The target is an NAD(P)H-dependent oxidoreductase.

Target sequence: MKTNCLIVYFSHIGEAYVGGDIKMLNVGNTHAAAVMMQSLLQCDMERIEPKIPYPINYKQMIDVAKQELQTDARPQIKGHLSDIKNYDTIILGYPNWWGTMPMIVETYLESNDFTNKTILPFCTNEGSGMGSSEKDLCRLCESSEIKAGLPIIGGQVYQAMPQIKAWLKRNNLL

Starting binder sequence: QRRFNVSPEGRALVERLLEKVRKKFGGTPASARMELEQAEDPVEAALENAKVLFPDDPELIASIQEYLDSQ

Predicted structure:
Amino acid sequence: MKTNCLIVYFSHIGEAYVGGDIKMLNVGNTHAAAVMMQSLLQCDMERIEPKIPYPINYKQMIDVAKQELQTDARPQIKGHLSDIKNYDTIILGYPNWWGTMPMIVETYLESNDFTNKTILPFCTNEGSGMGSSEKDLCRLCESSEIKAGLPIIGGQVYQAMPQIKAWLKRNNLL
Amino acid sequence: QRRFNVSPEGRALVERLLEKVRKKFGGTPASARMELEQAEDPVEAALENAKVLFPDDPELIASIQEYLDSQ
Repeated sequence: MKTNCLIVYFSHIGEAYVGGDIKMLNVGNTHAAAVMMQSLLQCDMERIEPKIPYPINYKQMIDVAKQELQTDARPQIKGHLSDIKNYDTIILGYPNWWGTMPMIVETYLESNDFTNKTILPFCTNEGSGMGSSEKDLCRLCESSEIKAGLPIIGGQVYQAMPQIKAWLKRNNLL
Repeated sequence: QRRFNVSPEGRALVERLLEKVRKKFGGTPASARMELEQAEDPVEAALENAKVLFPDDPELIASIQEYLDSQ
């Protein structure tokens, strides 16, 4: 039985810390992972876009991210995303910023009713895995089933197809 | 760029923070690593990382702050 699935993700376009270096990425690693998952699932997909863009410069971006975390901010999302009421499963993607999900992802989570939804989180990172983001998801979405997340090393995203396939199979989506 | 001379006590505080980060996250988040690597004073960067990553550990934060205040 095929579940009705939606991929939702936040992905920064700009400089990223990749393999010990700062590199300019015109295609963010979280976006690349989301596209790979969509190619396997052929499901709907939406990007969380900030109303106020994050800086392209890596140092400036992590400073904004730090301030958002320290002030428990809810940055505004540009436009309107689809109503989730018709989806059983939400595949939620984000980079690891300061050991958890970016605060704009929390804006999305608080803007929707996840009651009785299954949430499959994936997190692009450079060695710190999911951080505390799964704990934060459980806190924010108490009435949802939160599945074990998939950490994806951002610098190796294009080699992650085997891990993505295995994770989706474990969760009965493939 | 001028580099600070970090005392053995200062280096021990940075290492203590990194050990706590490793236990909590399995590794240092890239954002925190960048801040530590680019800092003029690595103990001041460790304080900032502690405030962000361990806001509920006032003893850790205070120990780093006390060292900095004594410099």

Nothing here is measured: all structures and binding effects are computational predictions.

## Variant 1

Q: What does K51R/V52P do to predicted binding?

A: Decline, and a steep one. In the parent's helix 3, V52 rests against the target's K66, Q70 and W98, while K51 makes no lasting contact. The variant cannot be placed reliably on the target. Proline may disrupt the helix, though it is not tested alone.

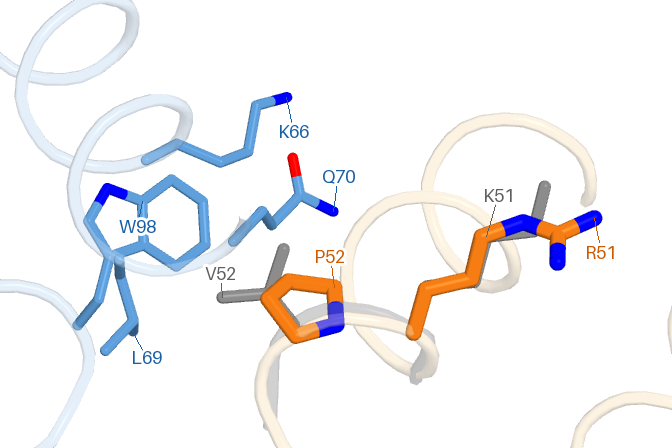
K51R/V52P overlaid on the parent's pose near target K66, Q70 and W98, with old side chains gray, new ones orange and target residues blue. Only one of the repeated predictions is pictured each time, with dashes for its possible hydrogen bonds; a bond that most other predictions lack is treated as absent in the text.

## Variant 2

Q: True or false: P29Y/Q38S boosts the binder's affinity.

A: False; predicted affinity falls sharply. The parent's loop residue P29 nestles against target W98, G99 and S128, while Q38 only grazes target K59. No clear binding mode remains, perhaps because tyrosine is too bulky for the proline's place.

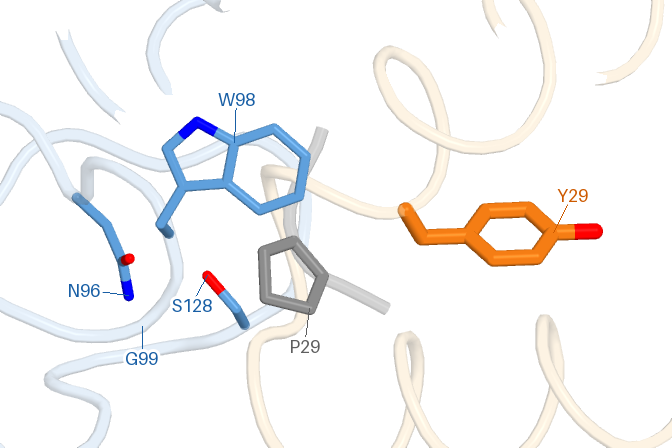
P29Y beside target W98, G99 and S128.

## Variant 3

Q: Does binding go down after F25L/A32I/V52Q?

A: Yes, it is predicted to drop a long way. The parent's F25 covers target G99 and G131, and its A32 and V52 both touch target W98. Three nonpolar contacts change together, so the resulting uncertain placement cannot be traced to one.

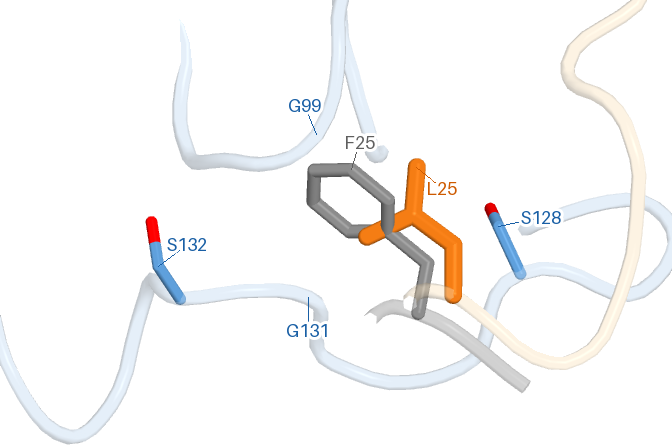
F25L near target G99, G131 and S132.

## Variant 4

Q: Would F25N be a step backward?

A: Yes, modelled binding worsens greatly, with no dependable pose. The target's G99 and G131 lack side chains, leaving backbone for a flat ring from the binder's helix 1 to lie on. Small, polar asparagine probably cannot supply that cover.

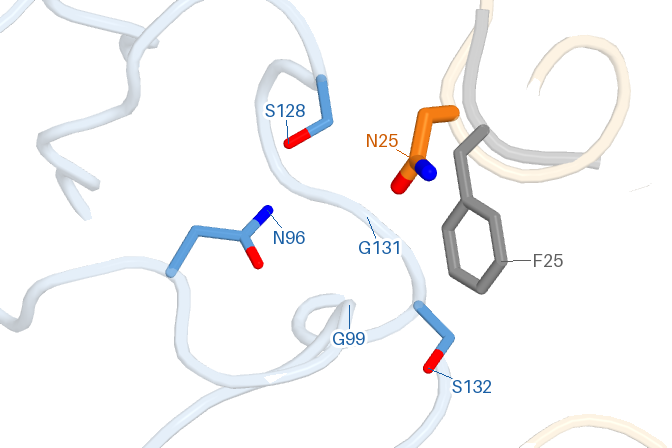
F25N overlaid on the parent's pose near target G99 and G131.

## Variant 5

Q: Would S31Y/E35V make the binder better?

A: Probably not; the prediction is far worse. In the parent's helix 2, S31 sits against target I62 and W98, hydrogen bonding to the latter's backbone, and E35 forms a salt bridge with target K66. Crowding by tyrosine or loss of the charge could explain why the variant finds no settled position.

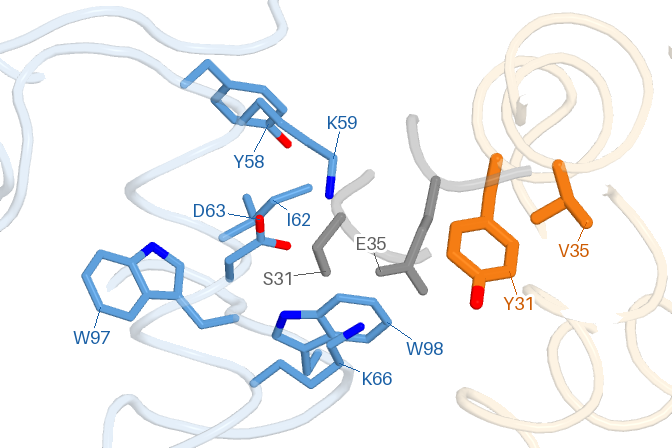
S31Y/E35V overlaid on the parent's pose near target I62, K66 and W98.

## Variant 6

Q: What verdict describes the predicted effect of E37L/L53Q on binding?

A: Decline, a large one. The parent's E37 hydrogen bonds to target Y17, and its L53 leans on target W98. Leucine cannot make that bond, and glutamine is a more polar neighbor for the ring. Either may contribute to the loss of a credible pose.

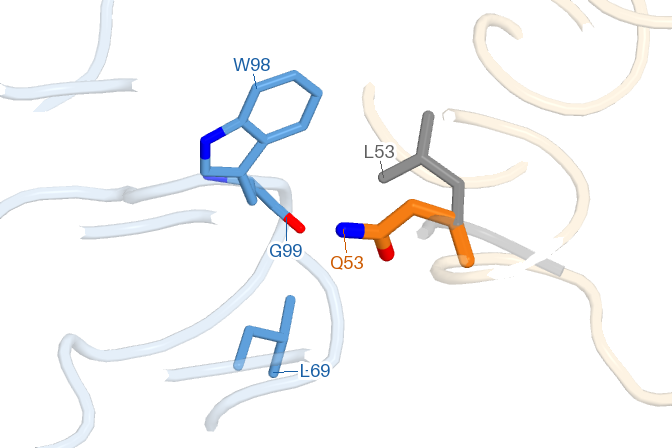
L53Q overlaid on the parent's pose near target L69 and W98.

## Variant 7

Q: True or false: M34F/Q38E raises affinity.

A: True, predicted affinity rises greatly. The binder's F34 keeps methionine's contacts with target Y17, I22, Y58 and I62 and adds K59. E38 makes no stable contact, but the binder's E35 gains a salt bridge to target K59. A rigid ring plausibly fills this largely hydrophobic patch better, although neither replacement is tested alone. This variant becomes the parent.

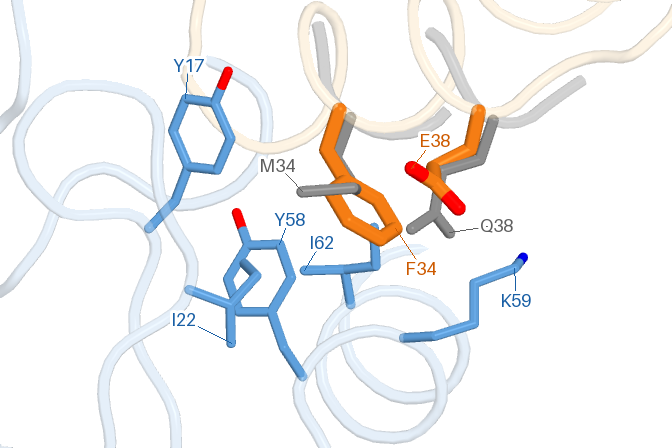
M34F/Q38E with target Y17, I22, Y58, K59 and I62.

## Variant 8

Q: Is binding weaker after A30L/F34E?

A: Yes, much weaker by prediction, and the placement becomes unreliable. The parent's small A30 touches target Y17, and F34 fills the neighboring patch. Putting a carboxylate among those nonpolar side chains is probably costly, and leucine's bulk may add to the problem.

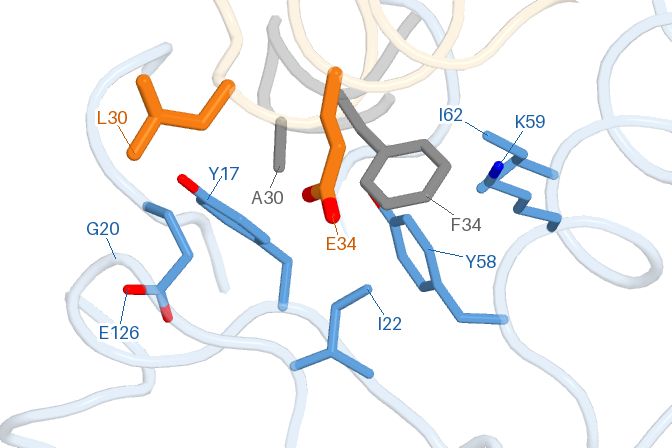
A30L/F34E near target Y17, I22, Y58 and I62.

## Variant 9

Q: Would S31P/A32L/E35S set the binder back?

A: Yes, computed binding is far poorer, with no convincing arrangement. All three binder positions touch target W98 in the parent. Proline lacks serine's hydroxyl, leucine needs more room than alanine, and serine cannot replace E35's salt bridges to target K59 and K66. Their effects cannot be separated.

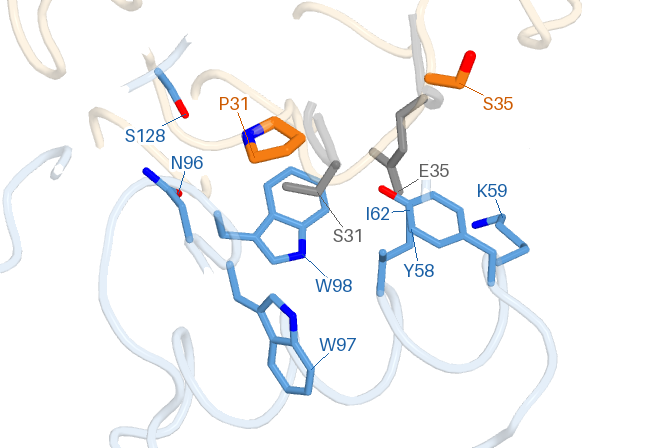
S31P/E35S overlaid on the parent's pose near target K59, I62 and W98.

## Variant 10

Q: Would E35W improve the binder?

A: Probably not; it looks far worse in the prediction, which yields no trustworthy pose. The parent's E35 touches target W98 and pairs with K59 and K66. Tryptophan adds bulk and removes the charge, suggesting that those salt bridges are worth keeping despite the target's like-charged D63 nearby.

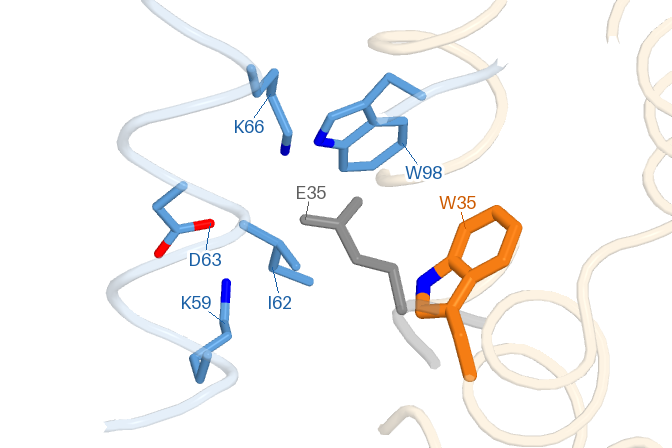
E35W overlaid on the parent's pose near target K59, D63, K66 and W98.

## Variant 11

Q: What is the expected binding consequence of E37S?

A: Decline, by a wide margin. The parent's E37 hydrogen bonds to target Y17, and with serine the binder's position becomes uncertain. Serine can hydrogen bond too, but it is probably too short to reach.

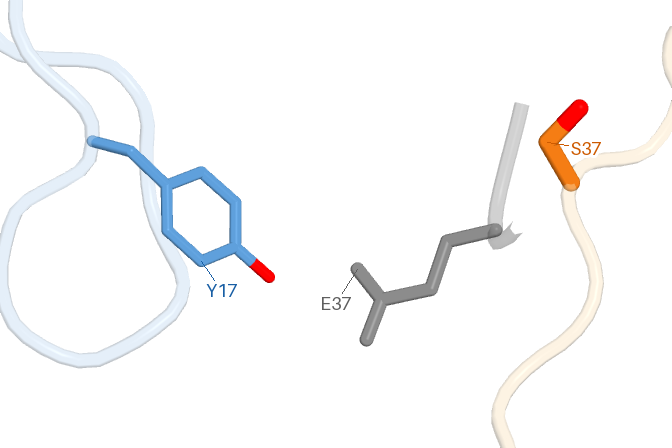
E37S overlaid on the parent's pose beside target Y17.

## Variant 12

Q: True or false: S31A strengthens binding.

A: True, predicted affinity goes up. The binder's A31 still touches target I62 and W98. Serine's hydrogen bond to the W98 backbone is gone, but A31's own backbone now bonds to target Y58. Binder P29 also loses contact with target S128. A small methyl group seems to suit this tight, hydrophobic spot better than a hydroxyl. This variant is the new parent.

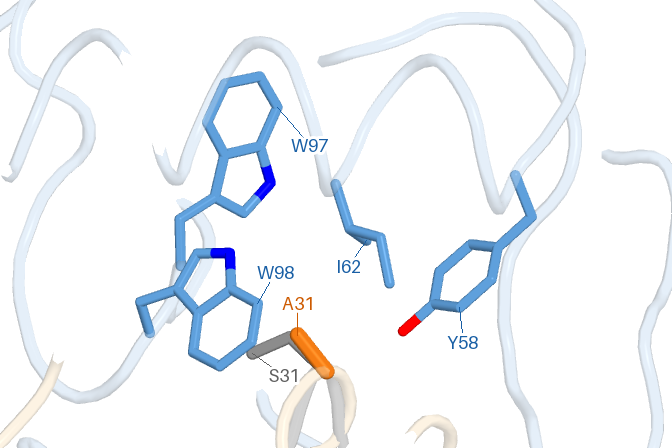
S31A with target Y58, I62 and W98.

## Variant 13

Q: Does G27K/T28Y lower binding?

A: Yes, predicted binding falls steeply. In the parent's loop, G27 brushes target G127 and S128, and T28 brushes S128. The new K27 lies against G127, while Y28 finds no lasting partner. These contacts do not explain so large a drop; the loop may need glycine's backbone freedom.

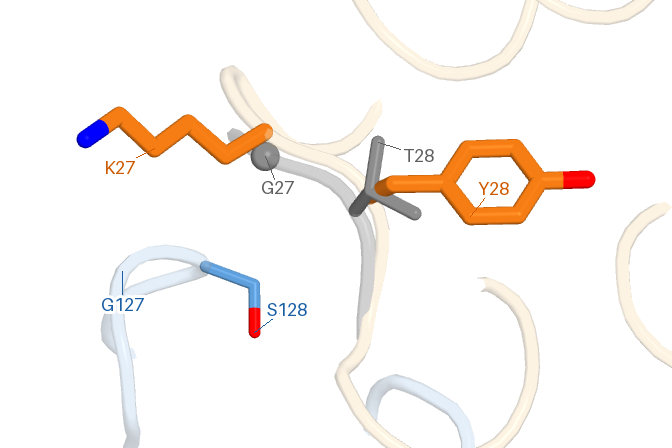
G27K/T28Y beside target G127 and S128.

## Variant 14

Q: Would F25M/E35R/N49M be a step backward?

A: Yes, a long one in predicted binding, leaving no well-defined pose. The parent's F25 ring covers target G99, G131 and S132, while N49 only skims target W98. Methionine gives up that flat ring, and arginine at 35 brings a positive charge toward target K59 and K66. Either could do harm.

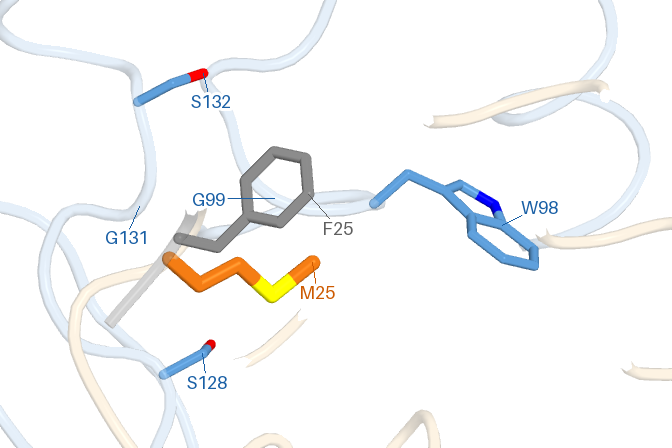
F25M overlaid on the parent's pose near target G99, G131 and S132.

## Variant 15

Q: Would F34I/E37F make a better binder?

A: Probably not; computed binding is much worse, and the placement is unresolved. Isoleucine is hydrophobic but may not fill the space the parent's F34 occupies among target Y17, I22, Y58 and I62. Phenylalanine at 37 also cannot hydrogen bond to target Y17.

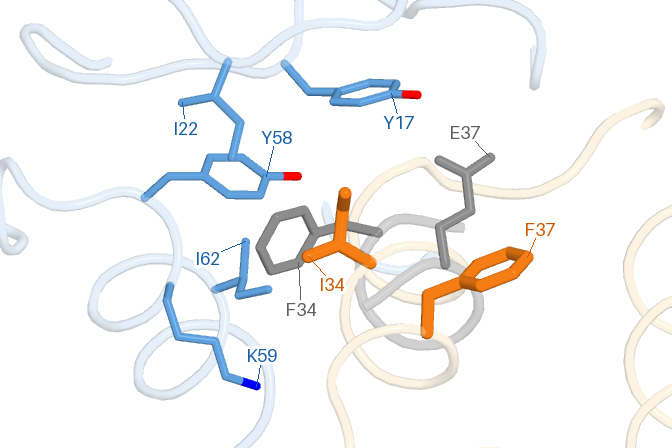
F34I/E37F near target Y17, I22, Y58 and I62.

## Variant 16

Q: Which word sums up predicted binding after P29S/A30M/A31M?

A: Decline, and a severe one. The binder's M30 presses on target Y17, and M31 reaches target M61 and W97 as well as I62 and W98. Binder N49 and V52 also gain contact with target W98 and L69, respectively.

However, S29 gives up proline's contacts with target W98 and G99, binder A32 leaves W98, and the hydrogen bonds to target Y58 and Y17 disappear. The larger side chains may push helix 2 out of position, so new contacts need not mean a better fit.

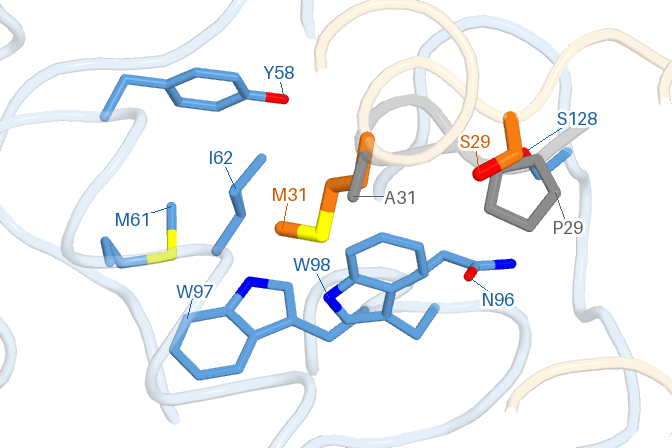
P29S/A31M with target Y58, M61, I62, W97 and W98.

## Variant 17

Q: True or false: V14I/F54L/A62E boosts affinity.

A: True, predicted affinity increases. These binder positions, in helix 1, a loop and helix 4, make no lasting target contact before or after, and binder A32 loses its contact with target W98. The contacts do not explain the gain, which might come from changes within the binder's own fold. All three replacements are kept.

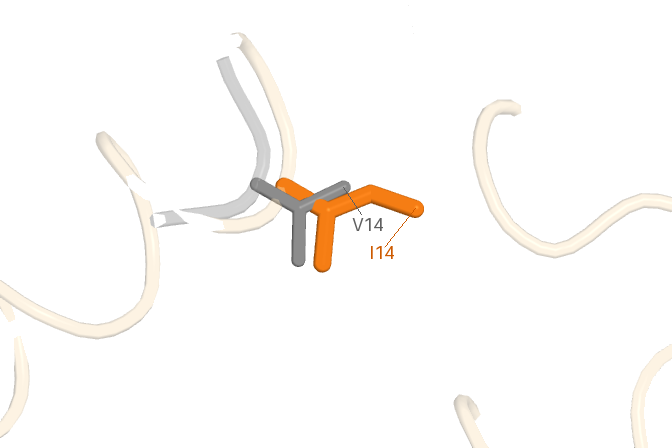
V14I, with no target residue close enough to draw.

## What the target wants

The best design is variant 17, which carries V14I/S31A/M34F/Q38E/F54L/A62E. It has a confidently modelled interface and is predicted to bind far better than the starting design.

Final binder sequence: QRRFNVSPEGRALIERLLEKVRKKFGGTPAAARFELEEAEDPVEAALENAKVLLPDDPELIESIQEYLDSQ

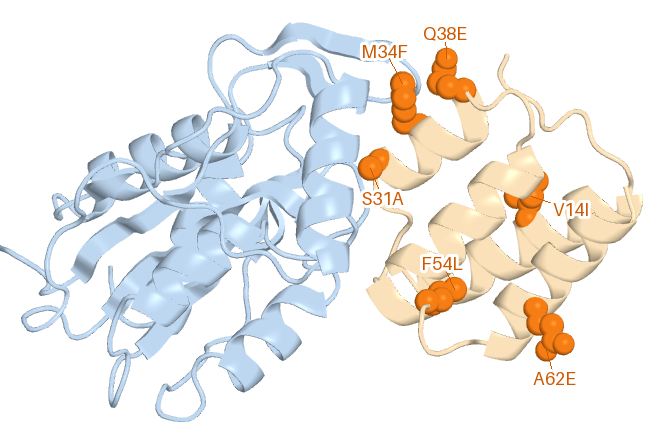
The whole final complex, with the target pale blue, the binder pale orange and side chains that differ from the start as orange spheres.

The predictions favor aromatic rings at two binder positions: F25 over target G99, G131 and S132, and F34 among target Y17, I22, Y58, K59 and I62. They favor a small side chain at 31, with alanine preferred to serine against target I62 and W98. They also favor two glutamates, E35 pairing with target K59 and K66, and E37 hydrogen bonding to target Y17. The binder's P29, V52 and L53 complete a nonpolar rim around target W98, though none is tested alone.

The clearest things to avoid are a small polar residue at 25, a bulky neutral one at 35 and a short one at 37. Combined replacements also argue, less directly, against bulk at 30 to 32, charge at 34, proline within the contacting helices and large side chains at loop positions 27 and 28.